Substitutions in a minibinder against a Bradyrhizobium response regulator

The target was a response regulator from Bradyrhizobium, a member of the protein family that relays signals in bacterial two-component systems.

Target sequence: MSNAVRVLVVEDEALICSFIEDALSDGGFEACSVHSGEAAMSTFRDGRKQCRALLTDVNLGDGISGWELARQVREITPGFPVVYMTSASAPDWKSQGVDGSLLIEKPFAPAQLAAAVSQLLDTGASLGRTTSPAMMGGGSEDRQRGGDPLWS

The site combined a nonpolar patch on a helix with neighbouring loops and a cluster of acidic side chains. The binder was a helical protein of 89 residues.

Starting design: SEELREMEESKKQFISYIEKGDLESAKFTFIIFVYHFRDEIREGDKDANRYKKELKLALLRALLKDAKENGDEKSIKIIERLIREVEAQ

Predicted starting complex, target first:
């Protein structure tokens, strides 16, 4: 049985999803890819995929944006790790990004994606914690010993 | 138009990477193209969607050649499926 952490990936171009899946796999993660914000919410609410982080494009076309998607996910699971992907400067991230999220500019080196997800799972997974958006060099809060993903 | 000129410049750069066998740079150029013209693609702009299809097929064919040279059977099957899907559009 696989012990890899599963990441919910939201990207509407299938070939780009394939590239993201490869990058996450190289980093030791599994990917569950969907192509819209609505599909992402459906997958998240279903819970059977047991995703531990959200990696989402901000611009999802029709339907809800990546900003709104992340807010809805956080209403269900406070503190859920979120990485936003954008192809341009995103001044809105400072005003619309959920607390403790990361922003990755497209196109990204594969290591950036896996490192961002790993960083969030190590530092921002617990409820009620606030970290600075856009901080890539992470400080970490001393967490529990045992069982906690940040401990691993 | 300015957008059409940008699309053609992106295609020229992409082709250069394909001809050099620089598949990572070709992937990068494809990703930039899709994200830069995302609104046009979603709105059904004929030029943006034509260029996207051309770049996607060329990239997939180059990736298929590479996968065959390395004997990567899993990638071959995935890439062949993706090519069929694009050709059916």
């Amino acid at each position: 049985m696989s012990n890899a952490v599963r990441v919910l990936v939201v990207e509407d171009e299938a070939l780009i999803c394939s590239f993201i899946e490869d990058a996450l796999s190289d980093g030791g993660f599994e990917a569950c890819s969907v192509h819209s914000g609505e599909a992402a919410m459906s997958t998240f609410r279903d819970g059977r995929k047991q995703c531990r982080a959200l990696l989402t494009d901000v611009n999802l076309g029709d339907g809800i944006s990546g900003w709104e998607l992340a807010r809805q996910v956080r209403e269900i699971t406070p503190g859920f790790p979120v990485v936003y992907m954008t192809s341009a400067s995103a001044p809105d991230w400072k005003s619309q990004g959920v607390d403790g999220s990361l922003l990755i500019e497209k196109p990204f080196a594969p290591a950036q994606l896996a490192a961002a997800v790993s960083q969030l799972l190590d530092t921002g997974a617990s409820l009620g914690r606030t970290t600075s958006p856009a901080m890539m060099g992470g400080g970490s809060e001393d967490r529990q010993r045992g069982g906690d993903p940040l401990w691993s | 138009s300015e957008e059409l000129r940008e699309m053609e410049e992106s295609k020229k750069q992409f082709i250069s990477y394909i001809e050099k066998g620089d598949l990572e740079s070709a992937k990068f150029t494809f990703i930039i193209f899709v994200y830069h013209f995302r609104d046009e693609i979603r709105e059904g702009d004929k030029d943006a969607n034509r260029y996207k299809k051309e770049l996607k097929l060329a990239l997939l064919r180059a990736l298929l050649k590479d996968a065959k040279e390395n004997g990567d059977e899993k990638s071959i099957k995935i890439i062949e499926r993706l090519i069929r899907e694009v050709e059916a559009q």

On the target, L15, I16 and F19 formed the nonpolar patch, with P107 nearby, while E11, D12, E13, D57, N59 and K106 made up a more polar region. The starting design met this surface with its helices 2 and 3. All structures and effects described here came from computational prediction of the complex, and none was measured. Each variant was compared with its parent, the best design up to that point, and every substitution was in the binder.

1. R42V, in helix 2, was predicted to be very harmful. The parent's arginine formed a salt bridge with target D12, hydrogen-bonded to N59 and lay along the target loop from N59 to G61. With valine, the binder could not be placed reliably on the target, probably because a short nonpolar side chain could supply neither the reach nor the polar bonds.

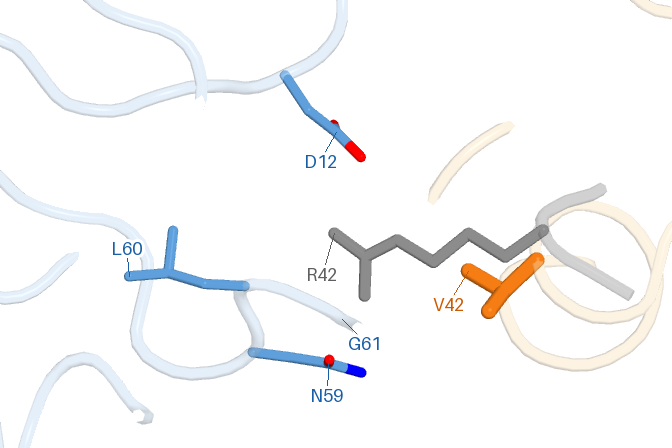
R42V is shown with the variant laid onto the parent's pose, the old side chain in gray, the new one in orange and target D12, N59, L60 and G61 in blue. In every panel, a dashed line is a polar contact in that particular model; some don't hold up in repeat predictions, and the text doesn't count them.

2. L82V, in helix 4, was also predicted to do considerable harm. The leucine only grazed target L15, yet the valine variant had no dependable binding position. So slight a contact did not explain the result, although the leucine may have supported the packing of the binder's own helices.

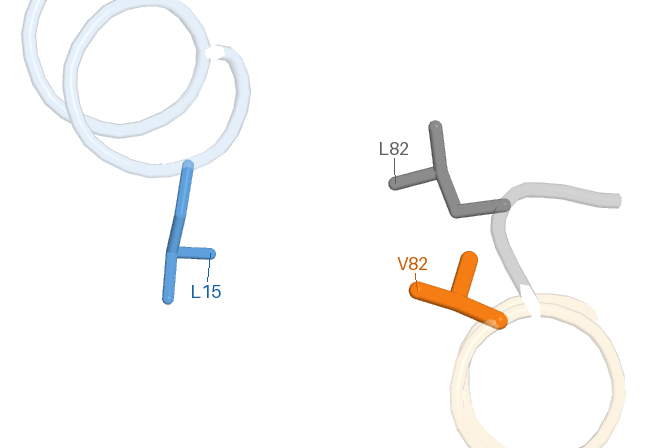
L82V is shown beside target L15.

3. The prediction for F30M, in helix 2, was one of severe harm. The phenylalanine rested against target E13, L15 and I16, and with methionine the arrangement of the complex became uncertain. Methionine is nonpolar but flexible, which suggested that hydrophobicity alone was not enough here.

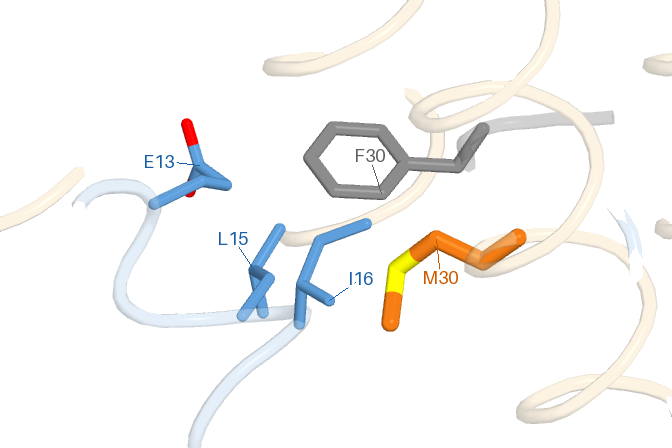
F30M is shown with target E13, L15 and I16.

4. F30K was predicted to be highly harmful. A lysine might in principle have paired with target E13, but no convincing complex emerged. The substitution removed the ring from target L15 and I16 and presumably left a charge where those side chains favored a nonpolar partner.

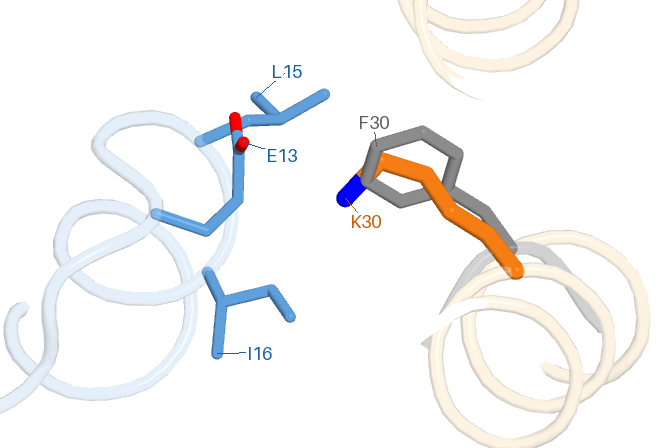
F30K is laid onto the parent's pose, next to target E13, L15 and I16.

5. R38E, a charge reversal in helix 2, was predicted to be helpful. The arginine had formed salt bridges with target E11, D12 and D57 and a hydrogen bond to the backbone of N59, but it sat close to the positive charge of target K106. The glutamate paired with K106 instead, and the binder shifted on the target. Turning that repulsion into attraction, together with the shift, apparently outweighed both the lost bonds and the glutamate's nearness to the acidic D57. This variant became the parent.

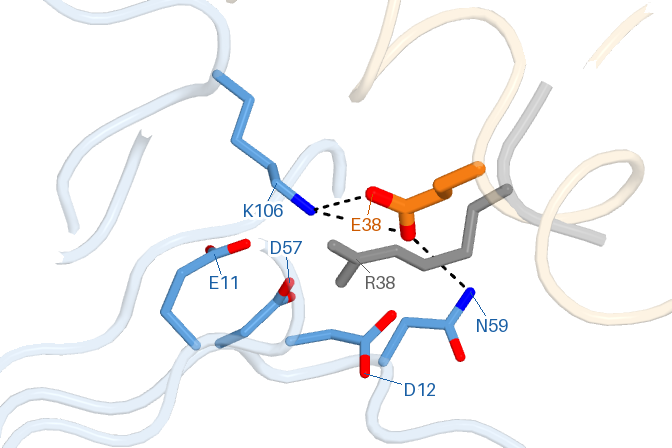
R38E is shown among target E11, D12, D57, N59 and K106.

6. On the new parent, F30V was predicted to be very harmful. Where phenylalanine had covered target E13, L15 and I16, valine made only glancing contact with L15. The binder moved, and its L63 lost contact with target F19. Valine was probably too small to fill the space left by the ring.

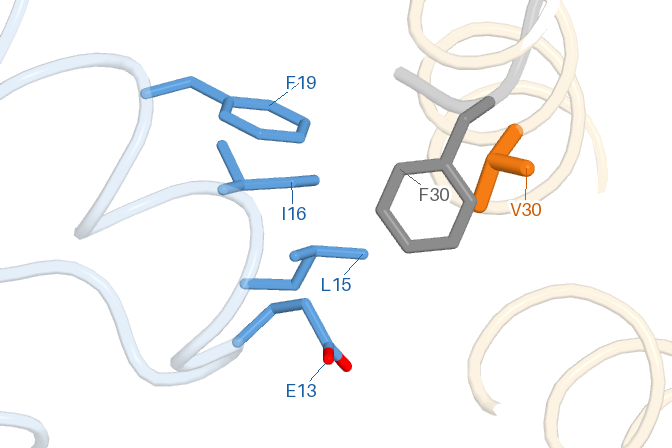
F30V is shown with target E13, L15, I16 and F19.

7. I78R, in helix 4, was predicted to help. The isoleucine had no consistent contact with the target, whereas the arginine formed a salt bridge with target D22. The gain likely came from a long, positively charged side chain reaching an acidic residue beside the nonpolar patch. I78R was carried forward with R38E.

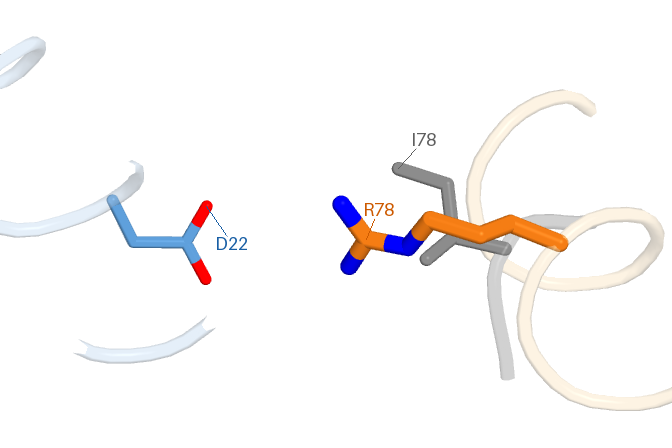
I78R is shown beside target D22.

8. Shortening a helix 2 side chain with I31A was predicted to be strongly harmful. In the parent, the isoleucine lay against target I16, F19 and P110. Alanine retained only I16, and binder Y35 also lost its contact with target P107. A methyl group seemed unable to span this nonpolar surface.

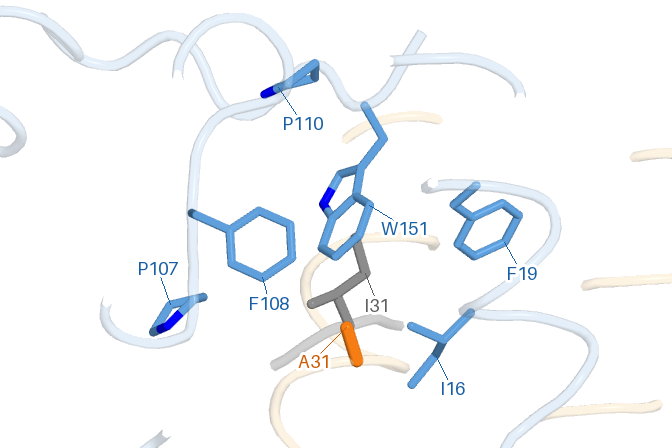
I31A is shown with target I16, F19, P107, F108, P110 and W151.

9. Substantial harm was predicted for K27M, also in helix 2. The lysine leaned on target F19, plausibly through its hydrocarbon stem, while the methionine met target L15 instead. Binder L59 and L63 both lost F19 as well, and binder F30 lost target I16. A new salt bridge between binder R42 and target D57 evidently did not make up for the poorer coverage of the nonpolar patch.

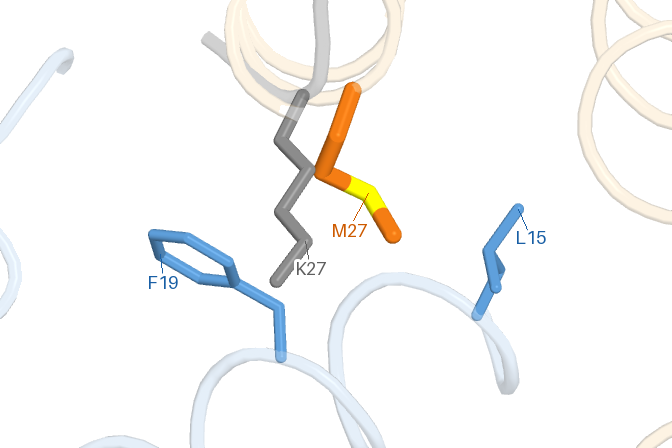
K27M is shown with target L15 and F19.

10. F30H was predicted to be very harmful. Histidine kept the contact with target L15 but gave up those that phenylalanine made with E13 and I16. A flat ring was therefore insufficient, and the greater size and hydrophobicity of phenylalanine probably mattered too.

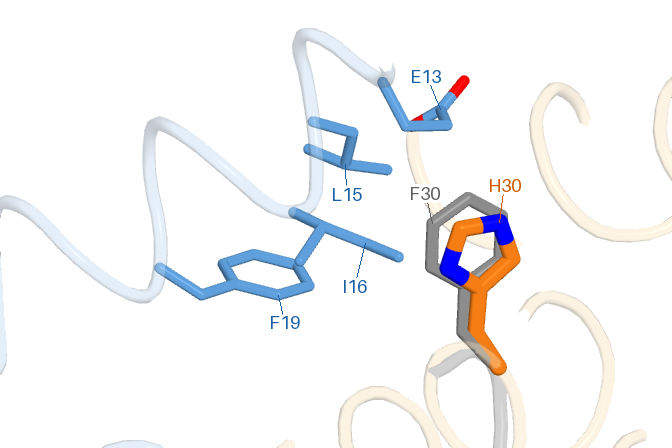
F30H is shown next to target E13, L15, I16 and F19.

11. E38L, which removed the charge at this helix 2 position, was predicted to be highly harmful. The glutamate's salt bridge with target K106 disappeared, and leucine found no lasting partner. Contacts were also lost between binder F30 and target E13 and between binder Y35 and target P107. Since leucine, like glutamate, avoided repelling K106, the result suggested that the ion pair itself contributed to the benefit of R38E.

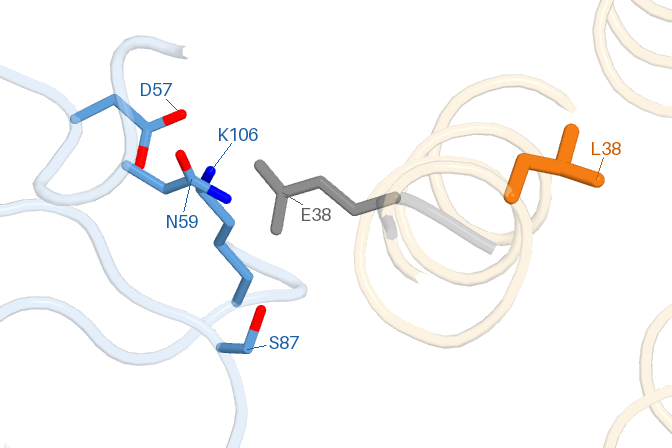
E38L is shown among target D57, N59, S87 and K106.

12. K52L, in helix 3, was predicted to be harmless, leaving the design about level with the parent. The lysine's salt bridge with target E13 gave way to a marginal contact, while binder F30 gained a contact with target F19. Either the bridge contributed little, perhaps because binder K56 also paired with E13, or the added packing offset its loss. The substitution was not retained.

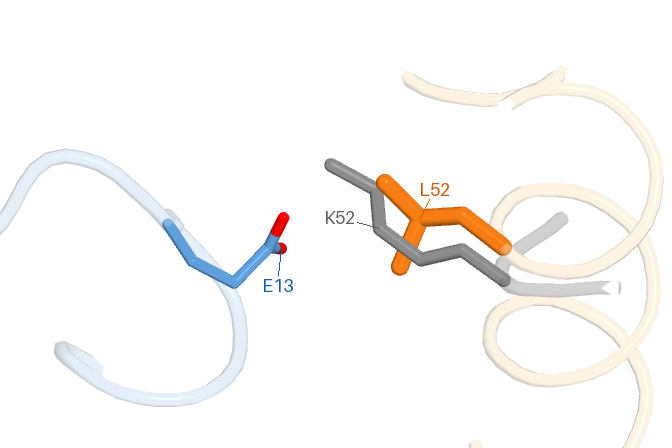
K52L is shown beside target E13.

13. I32A, a truncation in helix 2, was predicted to be helpful. The isoleucine had touched target P107, and alanine kept that contact while adding one with W151, near the target's C terminus. The smaller side chain may have made room for the bulky tryptophan to settle against the binder. I32A joined R38E and I78R in the parent.

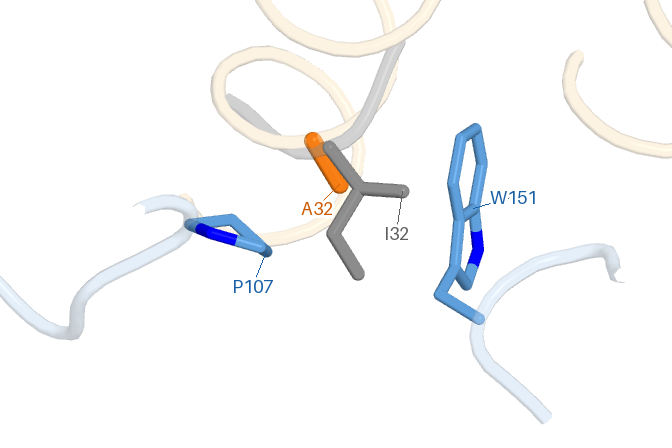
I32A is shown with target P107 and W151, with the earlier binder laid onto the new pose.

14. Reversing a charge in helix 1 with E2R was predicted to be harmless but brought no gain. Neither side chain made a persistent contact with the target, consistent with a position outside the interface. The parent stayed as it was.

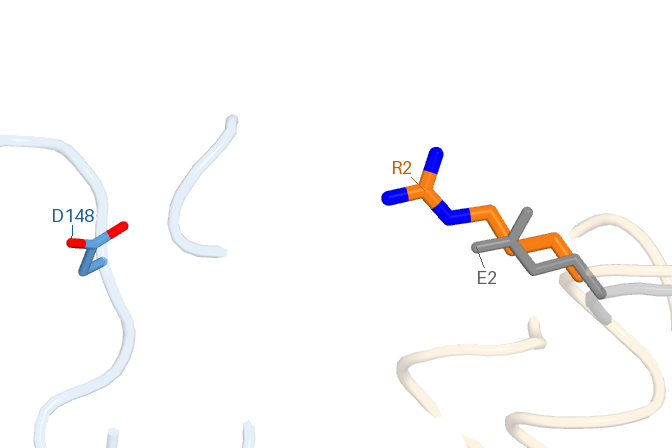
E2R is shown with target D148.

15. I31F was predicted to be severely harmful. In this parent, the isoleucine fitted among target I16, F19, P107 and P110. Phenylalanine kept I16 and reached target F108 but lost the others, and binder R42 no longer touched target G61. Together with I31A, this suggested that the site favored the size and branched shape of isoleucine over either a smaller or a larger nonpolar group.

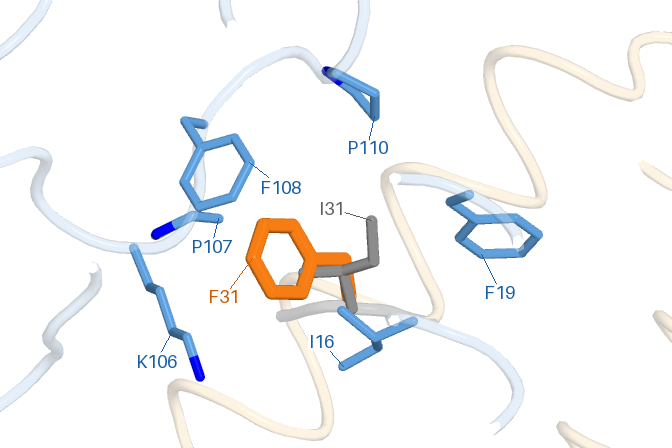
I31F is shown among target I16, F19, K106, P107, F108 and P110.

16. For F30Q, the predicted effect was very harmful. Once glutamine replaced the ring that lay on target E13, L15 and I16, the binder had no well-defined placement. A flexible polar side chain was presumably a poor match for this surface. As with methionine, lysine, valine and histidine, the outcome pointed to a need for a large, rigid, nonpolar group.

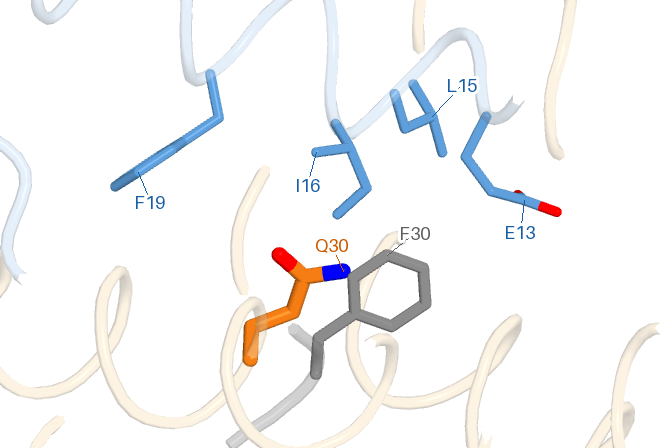
F30Q is shown with target E13, L15, I16 and F19.

17. E6I, in helix 1, was predicted to be harmless, with essentially no change from the parent. Neither glutamate nor isoleucine engaged the target consistently, which probably explained why exchanging a charged group for a nonpolar one mattered so little. It was not carried forward.

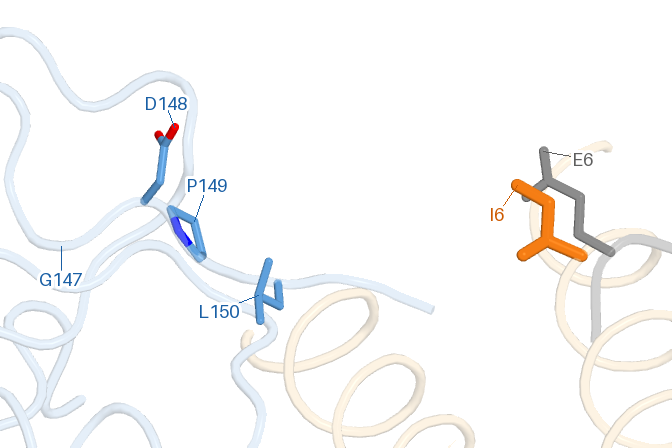
E6I is shown with target G147, D148, P149 and L150.

The best design overall carried I32A, R38E and I78R. It was predicted to be far better than the starting design, and its interface was modelled with confidence.

Final design: SEELREMEESKKQFISYIEKGDLESAKFTFIAFVYHFEDEIREGDKDANRYKKELKLALLRALLKDAKENGDEKSIKRIERLIREVEAQ

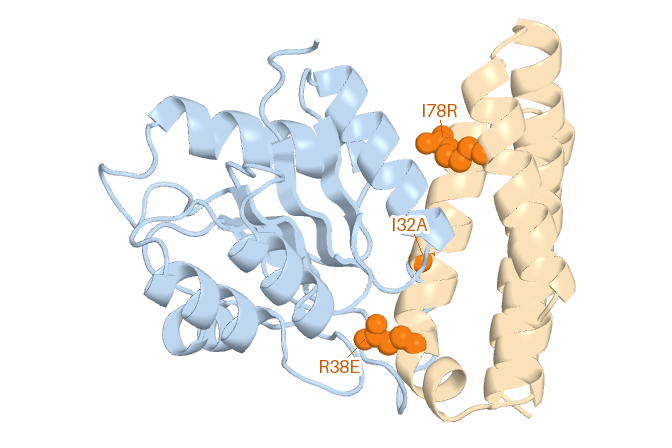
The final complex is shown with the target in pale blue, the binder in pale orange and the side chains introduced by I32A, R38E and I78R as orange spheres.

The predictions favored a binder that covered the target's nonpolar patch with closely fitting side chains from helix 2. These were phenylalanine at binder position 30, against target E13, L15 and I16; isoleucine at 31, against target I16, F19, P107 and P110; and lysine at 27, against target F19. At binder position 32, the small alanine was preferred to isoleucine, and in the final model target W151 lay against binder S10, A32 and H36. Binder V34, Y35, K56, L59, L60 and L63 also contacted the target, with Y35 hydrogen-bonding to target E11, but these positions were not varied.

Around that core, the predictions favored charges matched to individual partners. Binder R42 paired with target D12 and hydrogen-bonded to N59, and binder R78 reached both target E21 and D22 in the final model. Binder position 38 did best with glutamate, which paired with target K106 and hydrogen-bonded to N59 despite the acidic surroundings. The substitutions tried at binder positions 2, 6 and 52 made little difference. The predictions argued against replacing the ring of F30, shrinking or enlarging I31, shortening L82, and exchanging the charged side chains at binder positions 27, 38 or 42 for nonpolar ones.